Replacements in an antibody Fv modelled against a GGDEF domain-containing protein

The target was a GGDEF domain-containing protein from Pseudomonadota.

Target sequence: MHAPSPPAAPATAARPPAAAGAPPTLDLTALEQRLRDTHAIGIFTKLSLKNQVDDLLGQFKTFHNGGSKPPLAQLRQKFELLLLKVVTLLQDDDPSLAAAVSSSREAIWGVLSDPKKFANI

Starting Fv, numbered sequentially along each chain: VH: EVQLVESGGGLVQPGRSLRLSCAASGFTFNVLSDNWVRQAPGKGLEWVSGIRTADGAISYADSVQGRFTISRDNGKNSLYLQMNSLRAEDTALYFCAKLLKDYNPDTRIFVWGQGTMVTVSS VL: QSELTQPRSVSGSPGQSVTISCTGSSSYPGALDVVHWYQQHPGKAPKLLISGVTYRISGVPDRFSGSKSGNTASLTISGLQAEDEADYYCQSRDVIKNAYVFGTGTDVTVL

Backbone model:
């Protein structure tokens, strides 16, 4: 049994606060820039994280090119753990960015798991 | 140098209340959170509650949720723990602890006071 | 509920090495990505030895080292000395509950 995810109700960028319950529109470019700029994660750890992201992206490339390895479920697990590590590193002194990363989980997954969207990375 | 001095411990009966205080002195640069950690006699360390500096978010251990209230007075550089509905299992040495970030931003360490003893007994 | 499990006690003779394990539960993903180790002598406040899994704090003797493999972090004391007799705690963070978690504690005895 899994808990249902809240429905994604994307809003346009730069919106006023929507009615309670509407999620903000994801801006992956803005999120990436905030991750580059944050002082919550040291430069050596950012480099280590970049290498882990590049490794994961390589595995998605193999998956999408018809290899089907690793299986998508395994890629999801690796993605979830990497995301949790980033959130953990941010939580103490950049909690708004930690929340933004956490709330973007499914949007990021959608980019990685869709072969057309992934090709545009 | 940050120094932390706890006070307000004592002997109280079950069901009663105590308020703990922690006065901090010295430079408080790079503080990530203010925390209470307790240690029952002969037992291990148990984190109790904390306030995150960046946004003031408060959290509690399950064992004290609803009974204890953490608060902070930045003007007095003081941290407080209001402990209501005290139980025998709350008997412990209570430490004030600050989580610090040094020049290595991946290093997050606790700096501790010497503790104040709370004994809950009939 | 999050928990970091340590052996209750370990012992060694002077000069030997002892290793203290700290194992996170499977329901606490990432628990061991950032682990700190504290030493506590009786009647004293805990003292930080190792931060961030492997980083020894200034002034801590180099016989103390930390490592991680899988879901287990380890503190190793090589060249055990009488003053190393103390309780040792690992510590991490439960991101889901926004809470700090200490291990169950290990009593190190020097024989």
């Amino acid at each position: 049994m899994h808990a249902p995810s809240p429905p994604a109700a994307p809003a346009t960028a730069a919106r006023p606060p929507a009615a309670a319950g509407a999620p903000p529109t994801l801006d992956l470019t803005a999120l990436e820039q905030r991750l580059r700029d944050t002082h919550a994660i040291g430069i050596f750890t950012k480099l280590s994280l970049k290498n882990q992201v590049d490794d994961l992206l390589g595995q998605f490339k193999t998956f999408h090119n018809g290899g089907s390895k690793p299986p998508l479920a395994q890629l999801r697990q690796k993605f979830e753990l990497l995301l949790l590590k980033v959130v953990t590193l941010l939580q103490d002194d950049d909690p708004s960015l930690a929340a933004a990363v956490s709330s973007s989980r499914e949007a990021i997954w959608g980019v990685l798991s869709d072969p057309k969207k992934f090709a545009n990375i | 140098e940050v120094q932390l001095v706890e006070s307000g411990g004592g002997l109280v009966q079950p069901g009663r209340s105590l308020r703990l205080s922690c006065a901090a002195s010295g430079f408080t640069f790079n503080v990530l959170s203010d925390n209470w950690v307790r240690q029952a006699p002969g037992k291990g360390l148990e984190w109790v509650s904390g306030i995150r500096t960046a946004d003031g978010a408060i959290s509690y251990a399950d064992s004290v949720q609803g009974r204890f209230t953490i608060s902070r007075d930045n003007g007095k550089n003081s941290l407080y723990l209001q402990m209501n509905s005290l139980r025998a299992e709350d008997t412990a040495l209570y430490f004030c602890a600050k989580l610090l970030k040094d020049y290595n931003p991946d290093t997050r360490i606790f700096v501790w006071g010497q503790g104040t003893m709370v004994t809950v007994s009939s | 509920q999050s928990e970091l499990t340590q052996p209750r006690s370990v012992s060694g003779s002077p000069g030997q090495s002892v290793t203290i394990s700290c194992t996170g539960s499977s329901s606490y993903p990432g628990a061991l990505d950032v682990v700190h180790w504290y030493q506590q002598h009786p009647g004293k406040a805990p003292k930080l030895l190792i931060s961030g899994v492997t980083y020894r704090i200034s002034g801590v003797p180099d016989r103390f080292s930390g490592s991680k493999s899988g879901n287990t972090a380890s503190l190793t004391i090589s060249g055990l000395q009488a003053e190393d007799e103390a309780d040792y705690y690992c510590q991490s963070r439960d991101v889901i509950k926004n809470a700090y978690v200490f291990g169950t504690g290990t009593d190190v005895t020097v024989l």

All structures and binding effects described here were predicted by computation, and none is an experimental finding.

(1) Heavy-chain R52W was made in the starting design, which had no reliable pose from which to read contacts. The predicted outcome was a loss of affinity, and the start remained the parent. The mutant could not be placed reliably either, so contacts did not explain the loss.

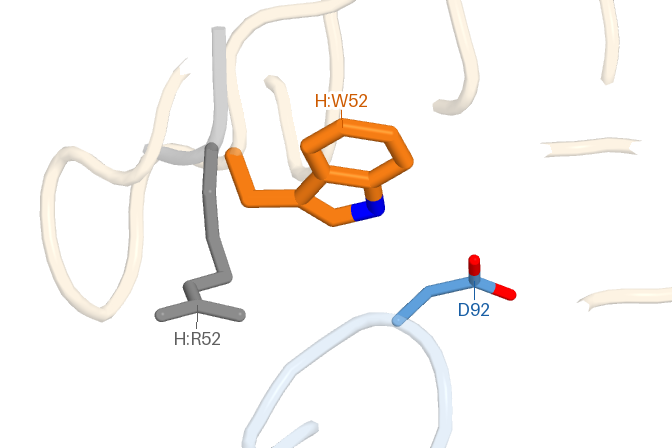
Heavy-chain R52W near target D92, with the old binder laid onto the new pose (old side chain gray, new one orange, target residues blue). These views use one predicted model apiece and draw its polar contacts as dashes; some don't hold up in repeat predictions, and the text doesn't count them.

(2) Heavy-chain Y103K replaced a CDR-H3 tyrosine whose contacts were likewise undefined. The model indicated greatly improved binding, and this mutant became the parent. The Fv now adopted a defined pose, yet K103 made no lasting target contact. The benefit may have been indirect, perhaps through the loop's conformation.

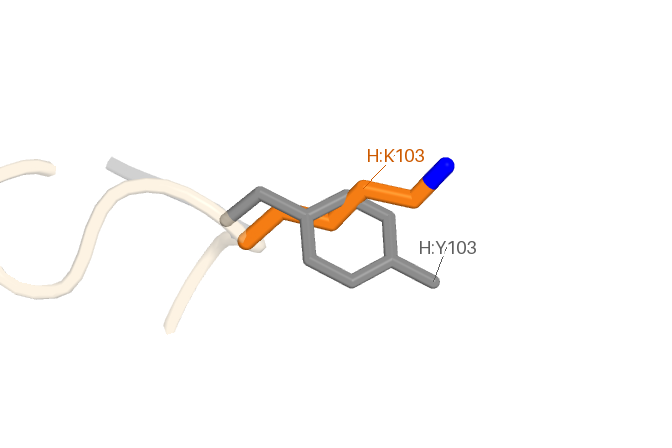
Heavy-chain Y103K, with no target residue close enough to be drawn.

(3) Heavy-chain L100E was combined with light-chain V34L. The CDR-H3 leucine had no stable contact, while the CDR-L1 valine lay against target T88 and L89. The mutant was predicted to be a roughly equivalent binder and was not kept. E100 also made no stable contact, L34 retained both partners, and light-chain R93 shifted its packing from target D92 to T88. Leucine apparently supplied similar nonpolar contact.

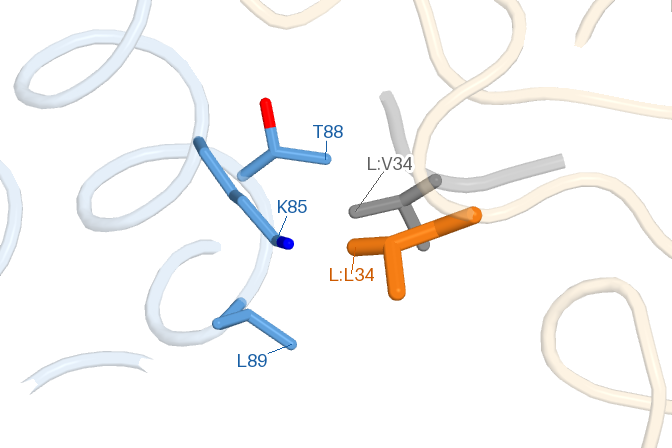
Light-chain V34L with target K85, T88 and L89.

(4) Heavy-chain P105H and D106N altered CDR-H3, where the proline rested on target I41 and G42 and the aspartate hydrogen-bonded to target T45 and the G42 backbone. Together they made the modelled interaction far weaker. No dependable pose remained. Losing either the rigid ring or the charged hydrogen-bond acceptor could have spoiled the fit.

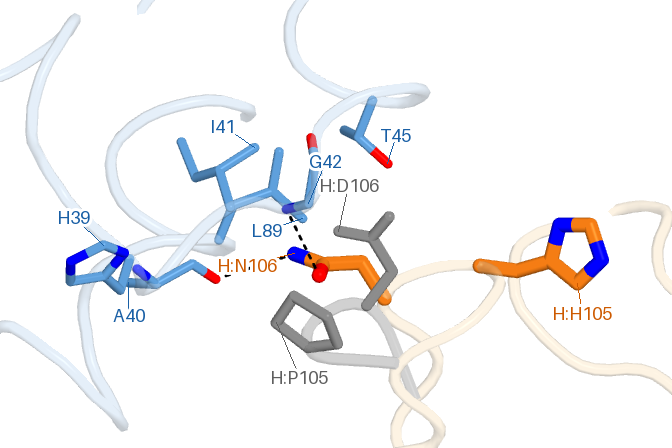
Heavy-chain P105H and D106N with target H39, A40, I41, G42, T45 and L89.

(5) Heavy-chain L32E and R52G replaced a CDR-H1 leucine touching target D92 and D93 and a CDR-H2 arginine touching target D92 and P95. The prediction placed the mutant far below the parent, with its position unresolved. Adding a carboxylate and removing a positive charge beside two aspartates were both plausible causes.

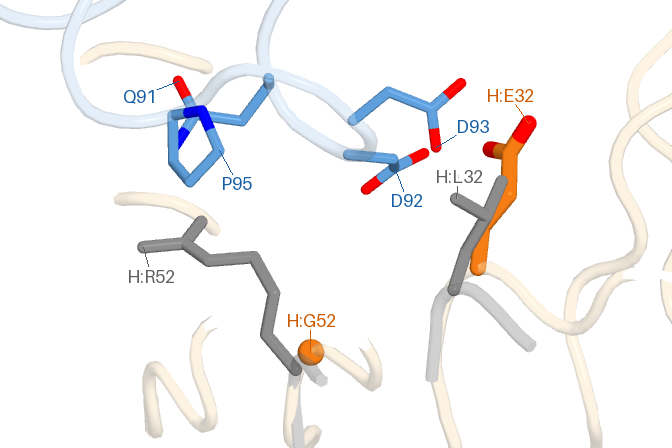
Heavy-chain L32E and R52G with target Q91, D92, D93 and P95.

(6) Heavy-chain P105Q changed only the proline against target I41 and G42. Predicted engagement was reduced relative to the parent. Q105 found no steady partner, and packing was lost between light-chain V34 and target L89 and between light-chain Y100 and target D92. The proline therefore seemed to help seat the wider interface.

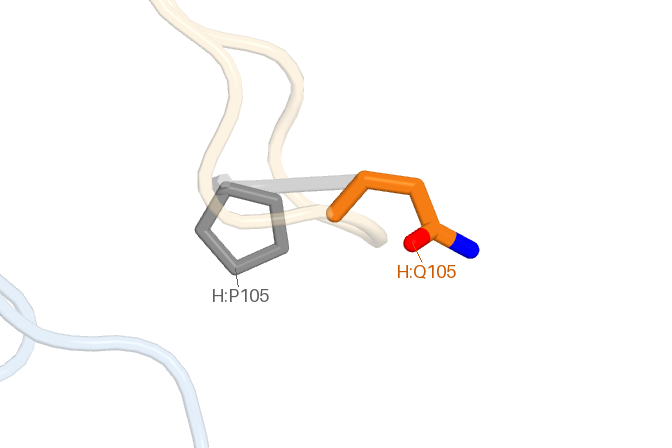
Heavy-chain P105Q, with the old binder laid onto the new pose and no target residue near enough to draw.

(7) Heavy-chain L32S and K101M were made together. The leucine had contacted target D92 and D93, while the CDR-H3 lysine formed a salt bridge with target D93 and a hydrogen bond to the H39 backbone. A large loss of affinity was predicted, and the pose became uncertain. Methionine could form neither polar interaction, although the smaller serine may also have contributed.

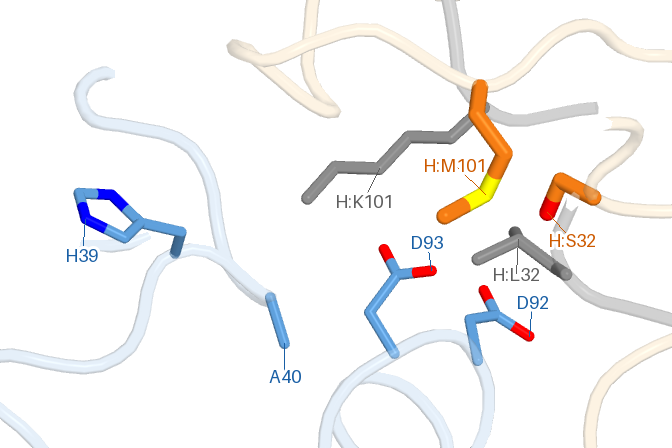
Heavy-chain L32S and K101M with target H39, A40, D92 and D93.

(8) Heavy-chain A54H accompanied light-chain V95I. The CDR-H2 alanine had touched target P95, and the CDR-L3 valine had nestled against target V87, T88 and Q91, with a backbone hydrogen bond to the last. The model indicated severely impaired binding and gave no trustworthy pose. Both replacements added bulk, suggesting limited room at one or both sites.

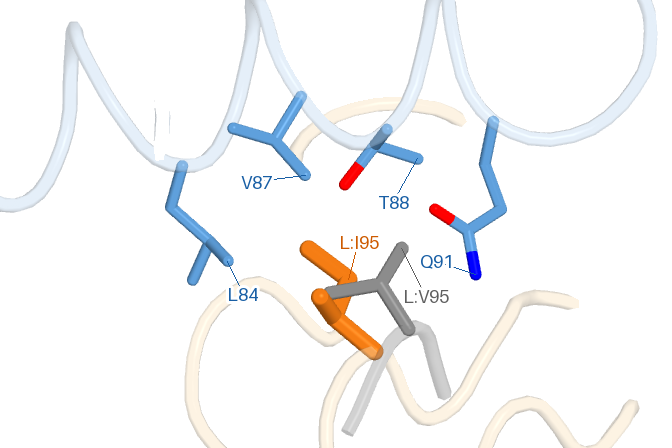
Light-chain V95I laid onto the parent's pose, with target L84, V87, T88 and Q91.

(9) Heavy-chain R52I changed only the arginine beside target D92 and P95. Set against the parent, the mutant was a much weaker predicted binder and lacked a settled pose. As tryptophan had also fared poorly here, this acidic site probably favored a flexible, positive side chain over a hydrophobic one.

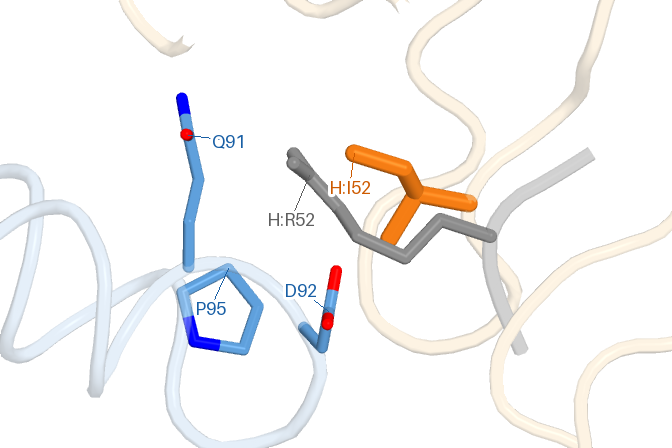
Heavy-chain R52I with target Q91, D92 and P95.

(10) Heavy-chain P105T replaced the proline lying on target I41 and G42. It made the computed interaction far weaker, and the Fv could no longer be positioned reliably. Together with the glutamine result, this suggested a need for proline's compact ring or its restraint of the backbone.

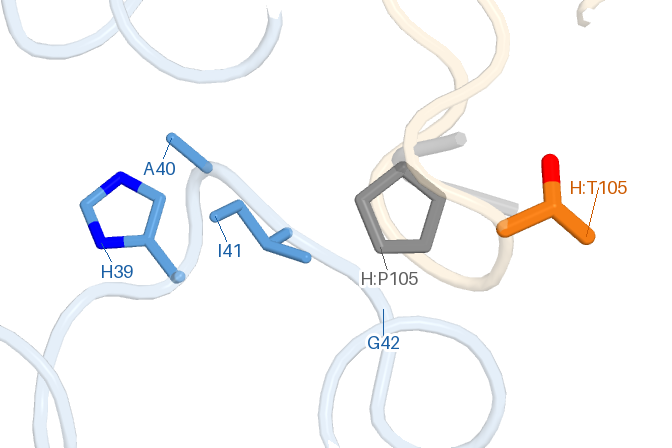
Heavy-chain P105T laid onto the parent's pose, with target H39, A40, I41 and G42.

(11) Light-chain V34F replaced the valine against target T88 and L89. The prediction placed it below the parent. F34 kept both partners and reached target K85, and heavy-chain D55 met target P95. However, light-chain D33 and Y100 lost their packing against target K85 and D92, respectively. The ring may have gained contact at other residues' expense.

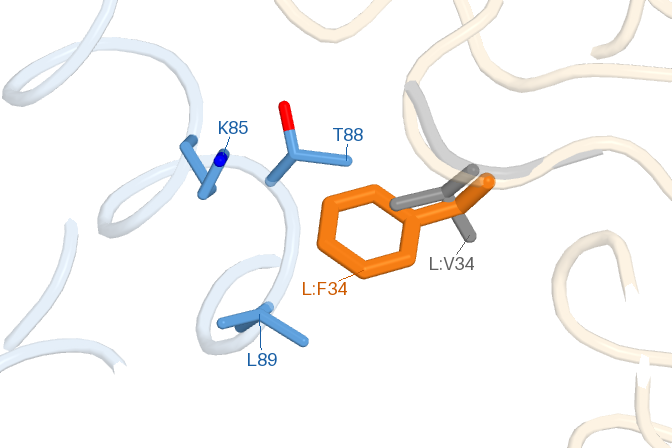
Light-chain V34F with target K85, T88 and L89, the old binder laid onto the new pose.

(12) Heavy-chain L32Y was paired with light-chain P29I. The leucine had lain against target D92 and D93, and the CDR-L1 proline had grazed target L81. Predicted engagement was comparable to that of the parent, which was retained. Y32 kept both partners, and I29 brushed target L84. Heavy-chain R52 gained a hydrogen bond to the target Q91 backbone, and heavy-chain D55 and R108 gained packing against target P95 and D92, respectively. Heavy-chain K101 lost its bond to target H39, possibly offsetting these gains.

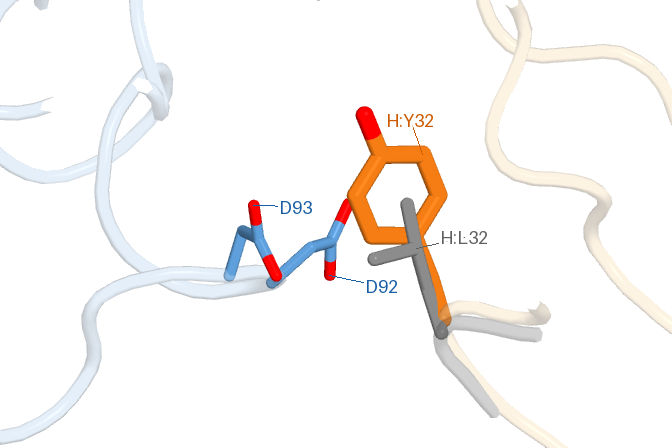
Heavy-chain L32Y with target D92 and D93, the old binder laid onto the new pose.

(13) Heavy-chain N104D was combined with light-chain D33E. The CDR-H3 asparagine had no persistent contact, and the CDR-L1 aspartate touched target K85. The predicted outcome was a gain of affinity, and both replacements were carried forward. D104 had no steady partner either, and E33 still touched K85, so contacts did not explain the gain. The longer glutamate might have suited the lysine better, but it was not tested alone.

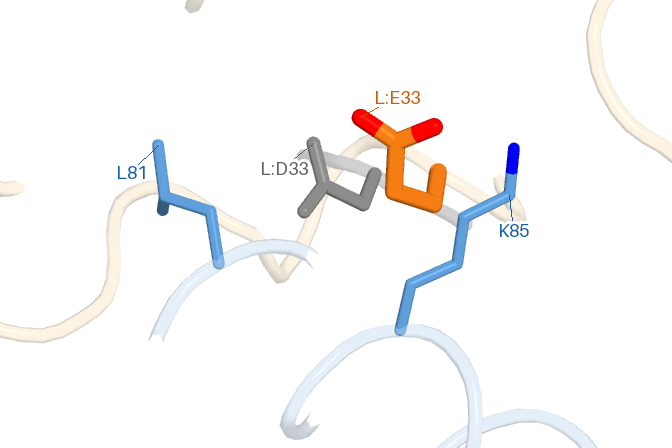
Light-chain D33E with target L81 and K85.

(14) Heavy-chain F29R and I109R replaced hydrophobic residues in CDR-H1 and CDR-H3, neither in steady contact with the target. The model indicated improved binding, and the mutant became the parent. Neither arginine made a lasting contact, but light-chain R93 gained packing and a hydrogen bond with target Q91. Loop adjustment or longer-range attraction to the target's aspartates may have been responsible.

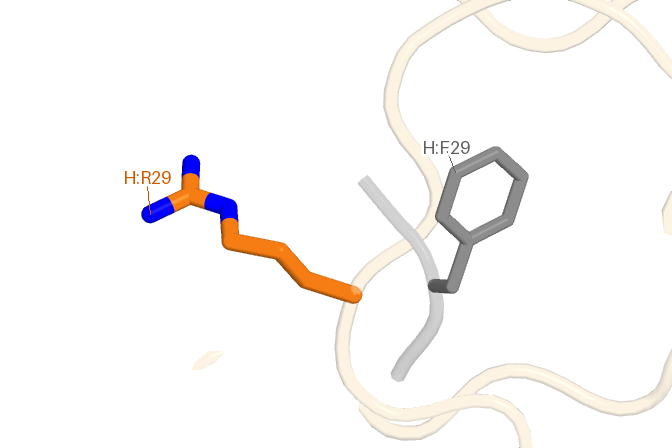
Heavy-chain F29R, with no target residue close enough to be drawn.

(15) Light-chain R93L replaced the CDR-L3 arginine that hydrogen-bonded to target Q91 and formed a salt bridge with D92. The mutant was a roughly equivalent predicted binder and was not adopted. L93 lay against target T88 and Q91, and light-chain N98 gained a hydrogen bond to that glutamine, while heavy-chain R52 lost its packing there. The new contacts apparently compensated for the salt bridge.

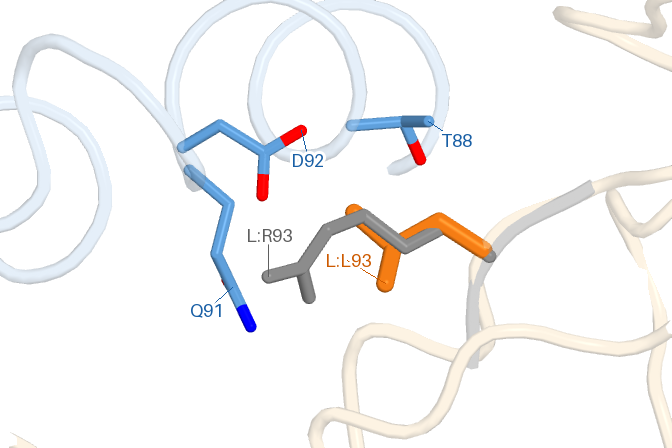
Light-chain R93L with target T88, Q91 and D92.

(16) Heavy-chain D55Y accompanied light-chain V34I. The CDR-H2 aspartate had only skimmed target P95, whereas the valine sat against target T88 and L89. The pair made the modelled interaction far weaker and left no credible pose. Crowding by either larger side chain was possible, but their effects could not be separated.

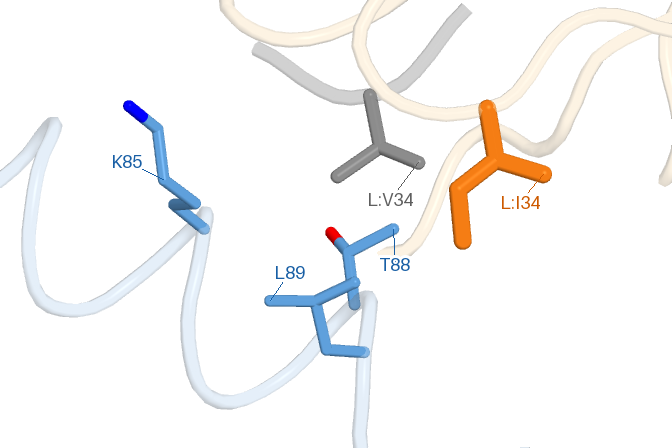
Light-chain V34I with target K85, T88 and L89.

(17) Heavy-chain R52Y and light-chain V34S replaced the arginine against target Q91, D92 and P95 and the valine against target T88 and L89. The prediction placed the mutant far below the parent, without a defined pose. This agreed with earlier losses on replacing the arginine, although serine may also have given up nonpolar contact.

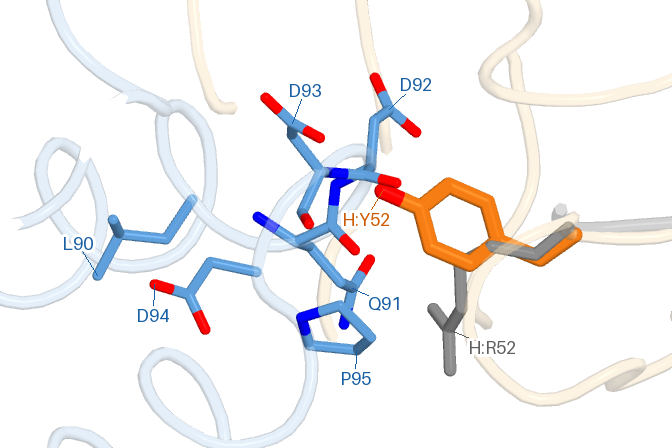
Heavy-chain R52Y laid onto the parent's pose, with target L90, Q91, D92, D93, D94 and P95.

The best design was mutant 14, carrying heavy-chain F29R, Y103K, N104D and I109R and light-chain D33E. It was predicted to bind far better than the start, with moderate confidence in its interface.

Final sequence: VH: EVQLVESGGGLVQPGRSLRLSCAASGFTRNVLSDNWVRQAPGKGLEWVSGIRTADGAISYADSVQGRFTISRDNGKNSLYLQMNSLRAEDTALYFCAKLLKDKDPDTRRFVWGQGTMVTVSS VL: QSELTQPRSVSGSPGQSVTISCTGSSSYPGALEVVHWYQQHPGKAPKLLISGVTYRISGVPDRFSGSKSGNTASLTISGLQAEDEADYYCQSRDVIKNAYVFGTGTDVTVL

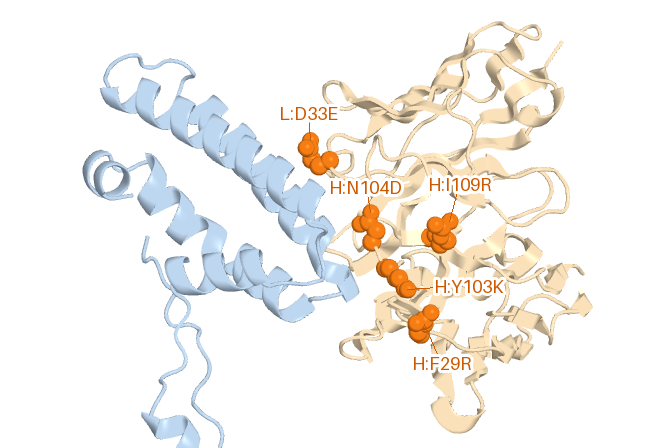
The final complex, with the target pale blue, the binder pale orange and side chains differing from the start as orange spheres.

Overall, the predictions favored positive side chains around target D92 and D93. Heavy-chain K101 and R108 formed salt bridges there, and every mutant lacking heavy-chain R52 fared worse. Light-chain R93 added another salt bridge, although leucine served about as well. Heavy-chain L32 and L99 and light-chain Y100 packed around the same patch. At the target's H39–G42 loop and nearby T45, the favored arrangement was proline at heavy-chain 105 followed by a hydrogen-bonding aspartate.

Along the target's helical surface from L81 to Q91, the predictions favored an acidic light-chain residue 33 beside target K85 and modest aliphatic side chains at light-chain 34 and 95. They disfavored phenylalanine at light-chain 34 and replacement of heavy-chain R52 or P105. Paired replacements argued less directly against added bulk at heavy-chain 54 and 55 or light-chain 95, serine or glutamate at heavy-chain 32, and loss of heavy-chain K101. Positions without steady contact also mattered, since the largest predicted gain came from lysine at heavy-chain 103.